# Fitting a nanobody to stonustoxin subunit beta

A protein surface that mixes oily and charged groups poses an awkward problem: a binder has to cover the first without stranding the second away from water. This site on stonustoxin subunit beta, from Clupeocephala, is such a surface. Its strands and loops place aromatic rings and leucines close to glutamate, arginine and histidine.

The target sequence, possibly a single domain of the protein: MEVIEDQSHPDHPERFDSWVQVLCREGLTGRCYWEVEWRGAVTIGVTYRGITRRGRGYDSLLGFNNKSWSLKCYDDGYTAFYNDSSTVIPLLPSVSTRVGVYVDRPAGSLSFYTVSPGVGGSSHTLTLIHTFSTTFTQEDLLPGFGLYGPGSSVSLCVL

The starting nanobody: QVQLVETGGGLVQAGGSLRLSCVASGGTFSIIAAGWFRQAPGKERDFVAGINIVFGITYYQDSVKGRFTISRDNAKNTVYLQMNSLKPEDTAVYYCKARLLPLYNIDTVLDVWGRGTLVTVSS

The predicted pose of the binder on its target:
Amino acid sequence: MEVIEDQSHPDHPERFDSWVQVLCREGLTGRCYWEVEWRGAVTIGVTYRGITRRGRGYDSLLGFNNKSWSLKCYDDGYTAFYNDSSTVIPLLPSVSTRVGVYVDRPAGSLSFYTVSPGVGGSSHTLTLIHTFSTTFTQEDLLPGFGLYGPGSSVSLCVL
Amino acid sequence: QVQLVETGGGLVQAGGSLRLSCVASGGTFSIIAAGWFRQAPGKERDFVAGINIVFGITYYQDSVKGRFTISRDNAKNTVYLQMNSLKPEDTAVYYCKARLLPLYNIDTVLDVWGRGTLVTVSS
């Protein structure tokens, strides 16, 4: 059993008033790894708690400001966003609906991986999509999600 | 080599409680998710409860909601299943499963099973 909860709203106080985006309430510490199952067209991101929550400006859109980083996932590939920068990642031979996110706050890195079954079913291969390098402040750093179309879904994986 | 060891199984009367523990050892890793499964005689292994270790988000099979609680102690690399209001139909071998990230390279995530612990609930 790999996905137990779908489209969950981890925290009502962290909603945005204009973008279809939500943040997890729980802050990240040290070195954290989690997995996200997605479908359709979604954003998987990490942001400082202090991101602007109102309006339709880029200062409230995950990855489009200096407080957040994001990976947009769609059926034909990925695009990584930070502030004014974007990086298109070419389609891999198999696009996984499961993305691993690794934050190493001391090292200043945020990495995204595809998660694919390995030989034998008990080992899963991580293939790097993109790494952001930065100096994280001490401000709370939160996972976040966005949806961009009908039939899209994104959820934190339990198992 | 990573190993999961379950403890806390045993014989208990209906209506009683048990607390199962699952301790992970044998390497340098992060536990990212863990859960409990059970297998009654002649049946397939069924999901019971799961937890995302990083965020503490929990999930339960409908038949155990309100009676069982999964929790974690990250300092001890331990996951617990508190089982209350036990019923004879809860009798099974209980297995711990964990999803692990070995910390020597970020290239593989592993699913590891424990050996199981027997829970018997008598009427």

Residues are numbered sequentially along each chain, without an antibody numbering scheme. All structures and binding changes were computed, and none was confirmed by measurement.

In the starting model, CDR1 lay against the target's Y33 and its tail at V158 and L159. CDR2 reached the region around target W34, while CDR3 ran along target S122 to L126. A script chose the changes, applying each set to the best design so far, called the reference.

## Design 1: N52R

Binding affinity following N52R was predicted to be lower. In CDR2, N52 had hydrogen-bonded to the backbone of target C157. Arginine instead formed a salt bridge with target E5 and leaned on V158. Elsewhere, the binder's A33 lost target V158, and its F37 lost target L159. The long, charged side chain may have disturbed the fit around the tail by more than its salt bridge could repay.

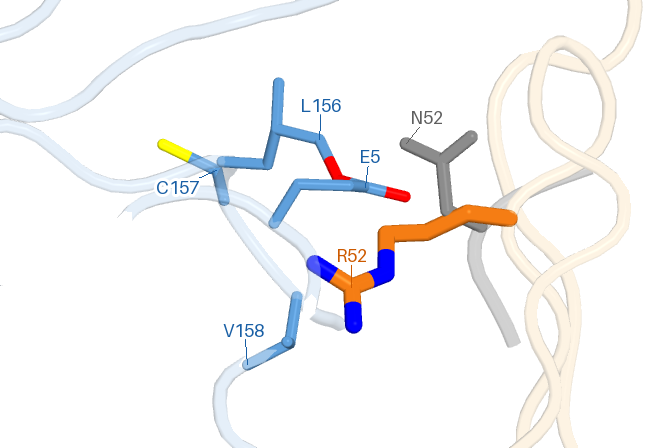
N52R near target E5, L156, C157 and V158, with the old side chain in gray, the new one in orange and target residues in blue. Only one of the repeated predictions is pictured each time, with dashes for its possible hydrogen bonds; the text follows the consensus of the predictions, so the two can differ.

## Design 2: I57L

The I57L variant's predicted binding was on par with that of the reference. Both side chains at this CDR2 position only grazed target L156, so moving a branch probably altered little at the interface. The starting design remained the reference.

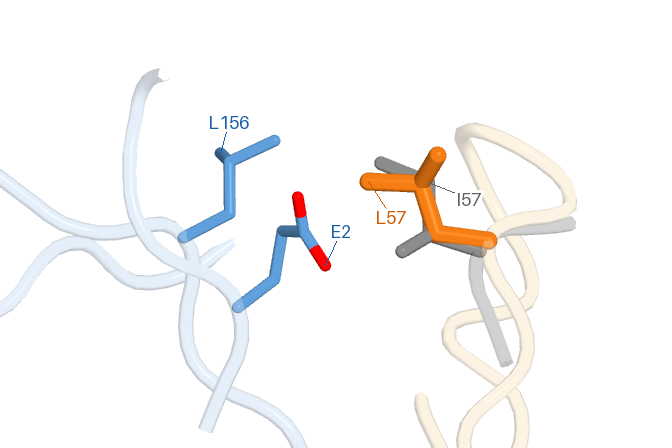
I57L with target E2 and L156.

## Design 3: R99D

Taken alone, R99D was expected to bind far less tightly than the reference. In CDR3, R99 had formed a salt bridge with target E35 and had both rested against and hydrogen-bonded to H124, despite the nearby positive charge of target R98. The variant could not be placed reliably on the target. Aspartate is much shorter and would bring a negative charge toward E35, a plausible reason for the loss.

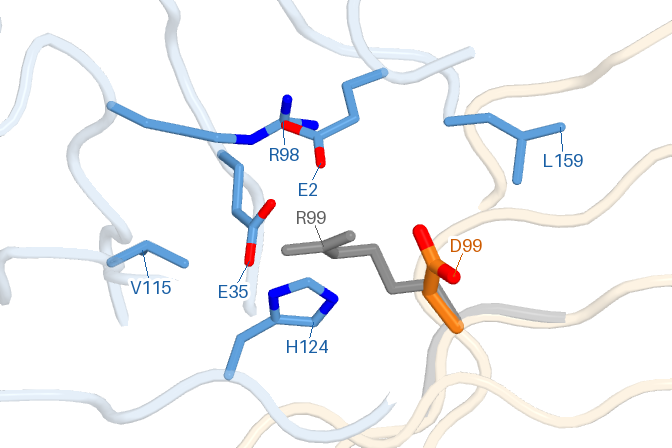
R99D laid onto the earlier design's pose, with target E35, R98 and H124 among the residues drawn.

## Design 4: D107N

After D107N, the binder showed the same predicted affinity as the reference. This CDR3 residue hydrogen-bonded to target L126 backbone to backbone, and asparagine kept that bond. A main-chain contact needs no side-chain charge, which may explain the indifference. The change was not kept.

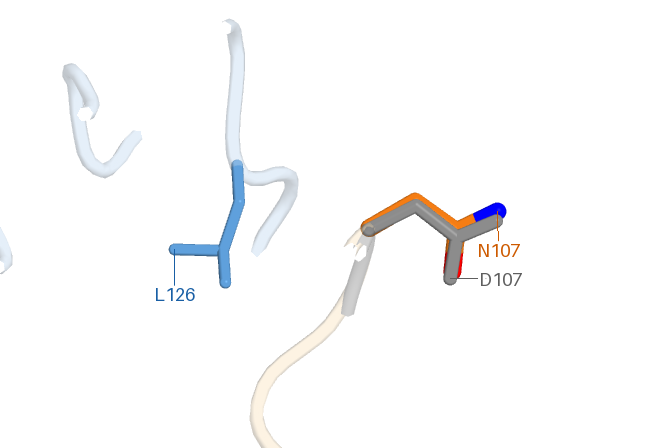
D107N beside target L126.

## Design 5: R99S/V109I

The R99S/V109I variant, set against the reference, was a far weaker binder in the predictions. Serine gave up arginine's contacts with target E35 and H124 and merely brushed L159. Farther along CDR3, isoleucine preserved valine's contacts with target Y33 and L126 and its backbone bond to H124, although the binder's L110 lost target S123. Together with design 3, this pointed to the missing arginine, but a cost from V109I could not be excluded.

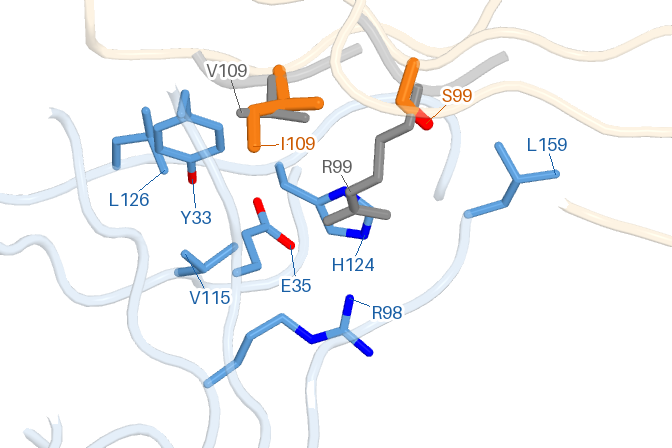
R99S/V109I with target Y33, E35, R98, H124 and L126 among the residues drawn.

## Design 6: G35Y/V109H

Predicted affinity following G35Y/V109H turned out far lower, and no dependable arrangement of the complex emerged. G35 in CDR1 had lain just within reach of target L159, while V109 had nestled against target Y33 and L126. Both changes introduced rings where small residues had been, and histidine also added polarity. Either could have spoiled the fit.

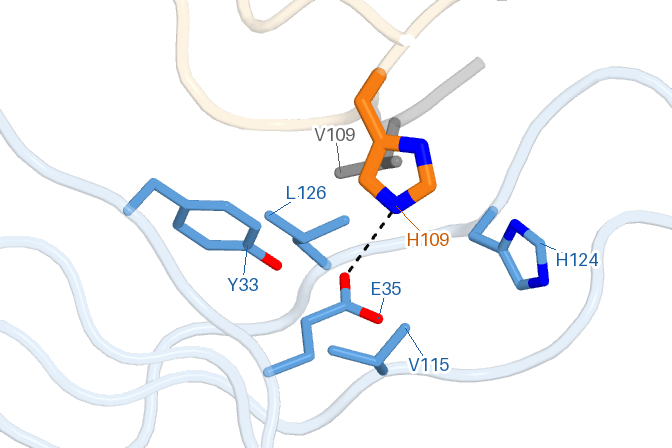
V109H with target Y33, E35, V115, H124 and L126.

## Design 7: Y59F/T108F

For Y59F/T108F, computed binding was level with that of the reference. In CDR2, Y59 had made no lasting contact, whereas phenylalanine settled against target V158. In CDR3, F108 only skimmed target S123, H124 and L126, as threonine had. The binder's V109 also gained side-chain contact with target H124. The added contacts brought no net benefit, and neither change was retained.

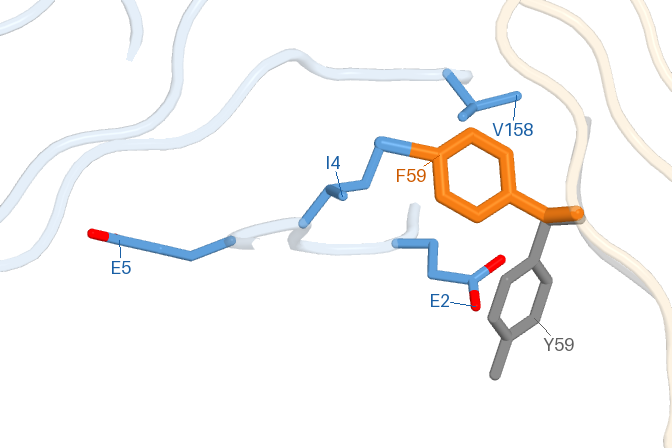
Y59F with target E2, I4, E5 and V158.

## Design 8: V109F

On its own, V109F was predicted to bind far less tightly than the reference. Valine had fitted against target Y33 and L126 while its backbone bonded to H124. With phenylalanine, the model found no trustworthy binding position. Since both residues are nonpolar, size and shape were the likelier problem: a ring here may crowd CDR3 away from the target strand. The histidine in design 6 could have done the same.

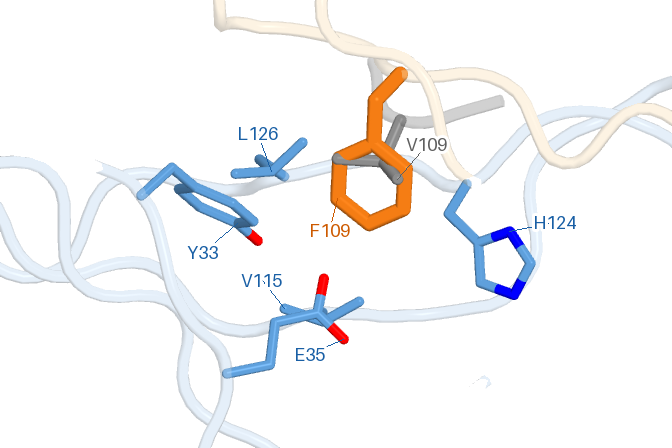
V109F with target Y33, E35, V115, H124 and L126.

## Design 9: I51G/T108I

After I51G/T108I, the binder showed a predicted loss in affinity. Position 51 in CDR2 stayed at the fringe of target V158, and I108 kept faint contact with target H124 and L126 but not S123. The binder's V54 gained contact with target W34. These small shifts did not explain the outcome. Glycine may have removed internal support for CDR2, although neither change was tested alone.

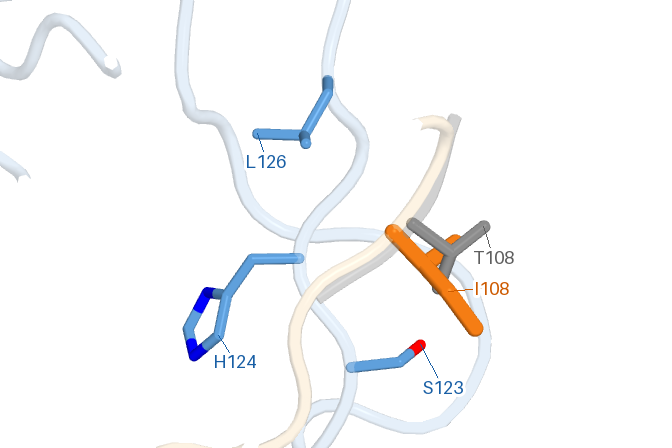
T108I with target S123, H124 and L126.

## Design 10: N52V

The N52V variant, set against the reference, was a stronger predicted binder. Valine gave up the hydrogen bond to the backbone of target C157 and only lightly touched C157 and V158. The binder's R99 also lost its close packing with target H124.

The contacts offered no obvious source for the gain. Read alongside design 1, the result suggested that a compact, nonpolar residue suits this oily stretch better than a polar or long, charged one. N52V became the reference.

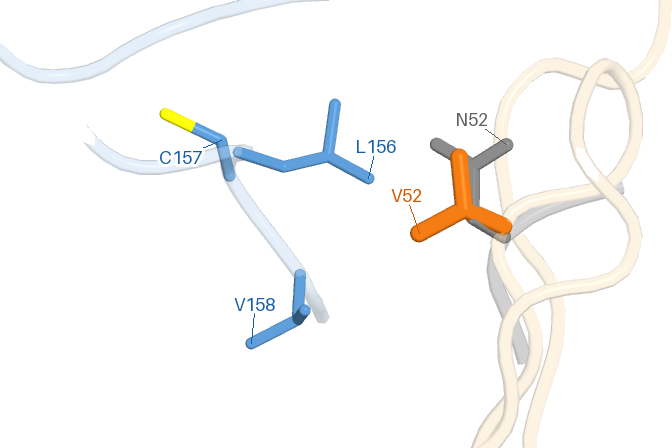
N52V with target L156, C157 and V158.

## Design 11: V54R

Binding affinity following V54R was computed to be lower. Arginine at this CDR2 position still lay against target C32, as valine had, and the binder's R99 regained its packing with target H124. No lost contact accounted for the decline. One possibility is that the new charge, which found no acidic partner, was unwelcome near target L28 and R31.

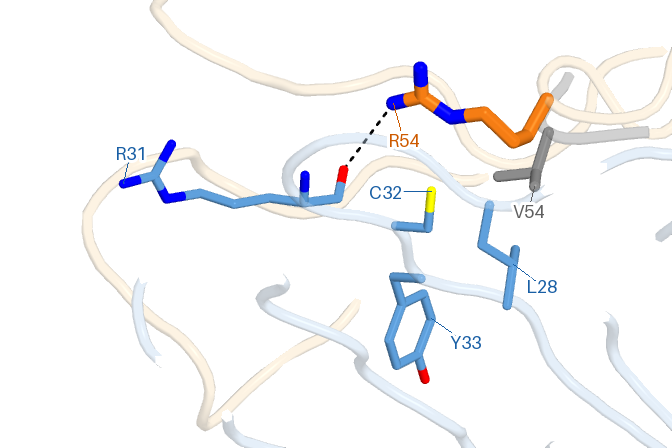
V54R with target L28, R31, C32 and Y33.

## Design 12: T28D/D107N

For T28D/D107N, predicted binding was stronger than that of the reference. Neither threonine nor aspartate at CDR1 position 28 held a consistent contact, and N107 kept the backbone bond to target L126. The binder's R99 newly touched target L159.

D107N had been neutral in design 4, which hinted at a role for T28D. That comparison predated N52V, however, and the contacts left the gain unexplained. Both changes joined N52V in the new reference.

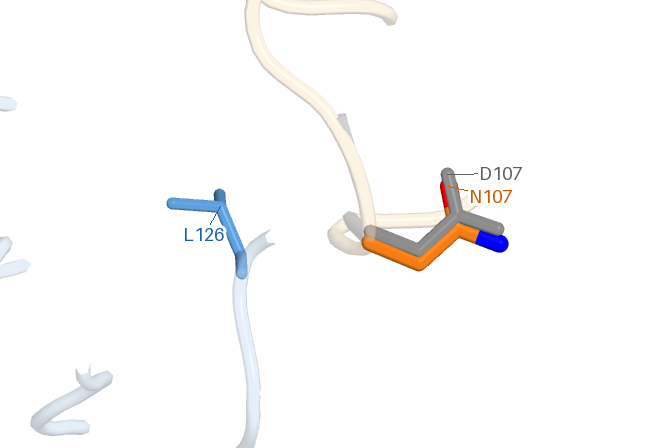
D107N beside target L126.

## Design 13: F55Y

Taken alone, F55Y was expected to bind less tightly than the reference. F55 in CDR2 sat among target C24, W34, P143 and L156. Tyrosine kept those contacts and added a hydrogen bond to W34. A hydroxyl entering such a nonpolar pocket must shed its water, and the new bond may not have covered that cost. Phenylalanine stayed.

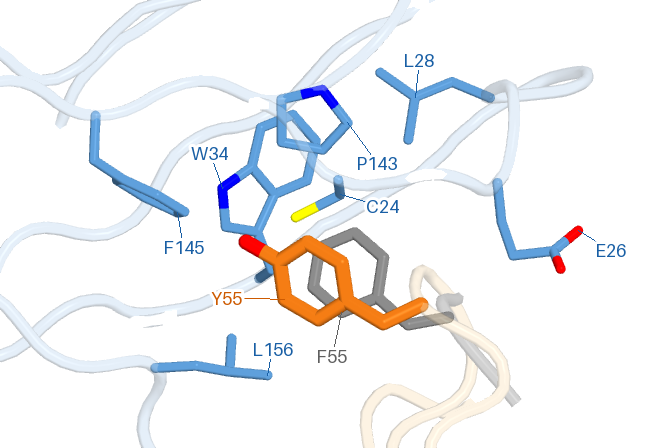
F55Y with target C24, W34, P143 and L156 among the residues drawn.

## Design 14: I32V

After I32V, the binder showed predicted parity with the reference. Both side chains at this CDR1 position rested on the ring of target Y33. The smaller branched residue apparently covered it well enough, but with no gain the change was set aside.

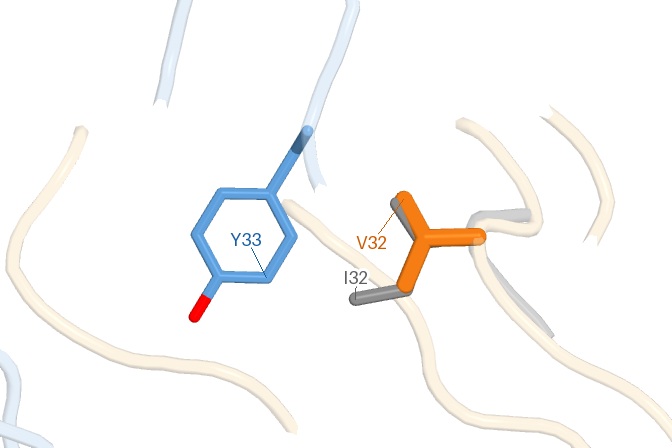
I32V beside target Y33.

## Design 15: T108V

The T108V variant was modelled as equivalent to the reference in binding. Valine resembles threonine in shape, with a methyl replacing the hydroxyl, and it made the same glancing contacts with target S123, H124 and L126. As in design 7, the position seemed tolerant. This also made I51G the likelier source of the loss in design 9, without proving it.

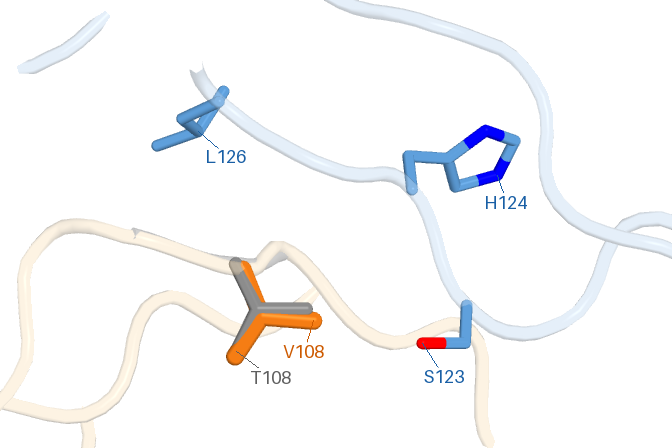
T108V with target S123, H124 and L126.

## Design 16: A34V

Predicted affinity following A34V came out lower. Both residues at this CDR1 position made only marginal contact with target L159. The binder's R99 left L159 and hydrogen-bonded to target H124, which the binder's V109 now also pressed against. That exchange did not clearly explain the loss, though the extra bulk may have nudged the neighboring loops out of their preferred arrangement.

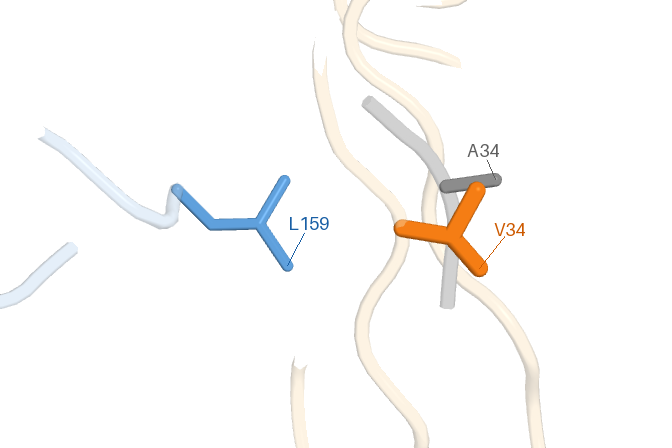
A34V beside target L159.

## Design 17: I32R

For I32R, computed binding was far weaker than that of the reference. Arginine still lay on target Y33, but the interface shifted elsewhere. The binder's A33 lost target L159, and its Y59 lost a hydrogen bond to that residue's backbone. Its F37 gained contact with L159, while R99 packed against target E35 and hydrogen-bonded to H124.

Since valine had been tolerated here, the likely difficulty was arginine's length or its charge, close to target R31.

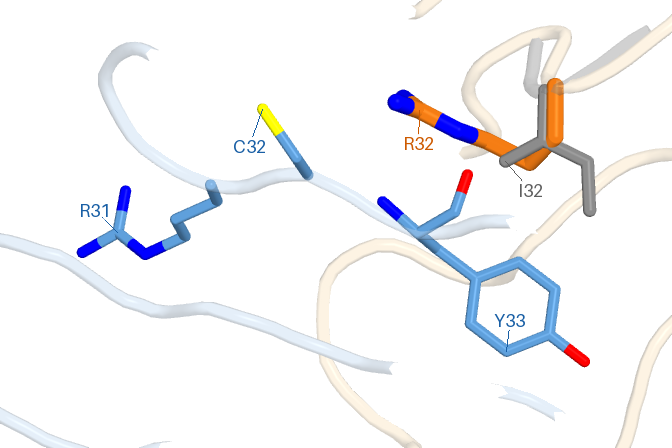
I32R with target R31, C32 and Y33.

## Design 18: S30I

Taken alone, S30I was predicted to bind more tightly than the reference. Serine in CDR1 had made no stable contact, whereas isoleucine lay against target R31 and C32. The binder's D28 now formed a salt bridge with R31, its L103 reached target Y102, and its V109 packed against target H124, while R99 lost target L159. Isoleucine probably covered the nonpolar stem of R31 and helped position CDR1 for the charge pairing. The change was kept.

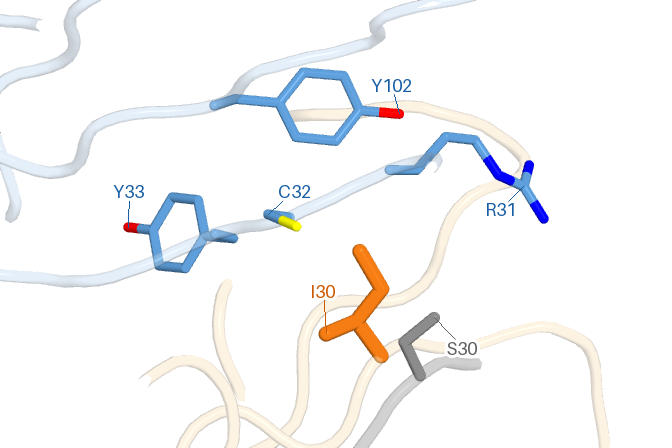
S30I with target R31, C32, Y33 and Y102.

## What this target wants from a binder

The best design overall carried T28D/S30I/N52V/D107N. It was predicted to bind far better than the start, and its interface was modelled with confidence.

The final sequence: QVQLVETGGGLVQAGGSLRLSCVASGGDFIIIAAGWFRQAPGKERDFVAGIVIVFGITYYQDSVKGRFTISRDNAKNTVYLQMNSLKPEDTAVYYCKARLLPLYNINTVLDVWGRGTLVTVSS

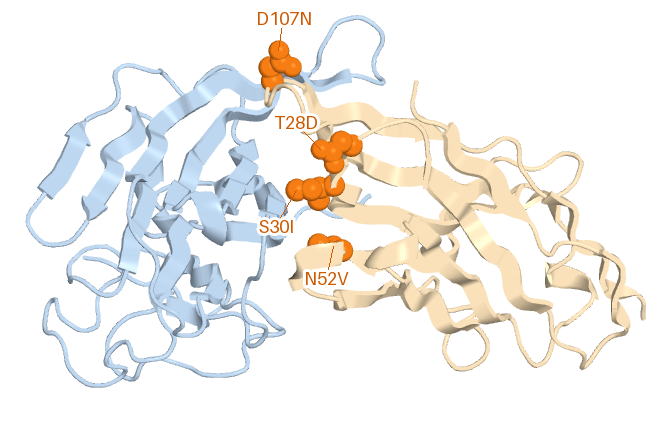
The whole final complex, with the target in pale blue, the binder in pale orange and side chains that differ from the start as orange spheres.

In CDR3, the predictions favored arginine at 99, paired with target E35, and a compact valine at 109 against target Y33 and L126. Backbone bonds from binder positions 107, 109 and 111 held the loop along target L126, H124 and S122. The binder's L101, L103 and I106 covered target Y102, though they were never varied.

In CDR2, the predictions favored valines at 52 and 54, against target L156/V158 and C32/W34 respectively, and phenylalanine at 55 in the pocket lined by target W34. In CDR1, they favored isoleucine or valine at 32 on target Y33 and isoleucine at 30, with the neighboring D28 pairing with target R31. Binder positions 57, 107 and 108 appeared more forgiving.

The predictions argued against replacing the binder's R99 with a short residue, putting a ring at 109, enlarging A34, adding a hydroxyl at 55, or placing arginine at 32, 52 or 54. An extra hydrogen bond or salt bridge was no guarantee of improvement, and across the nonpolar parts of this site the models preferred well-fitted nonpolar side chains.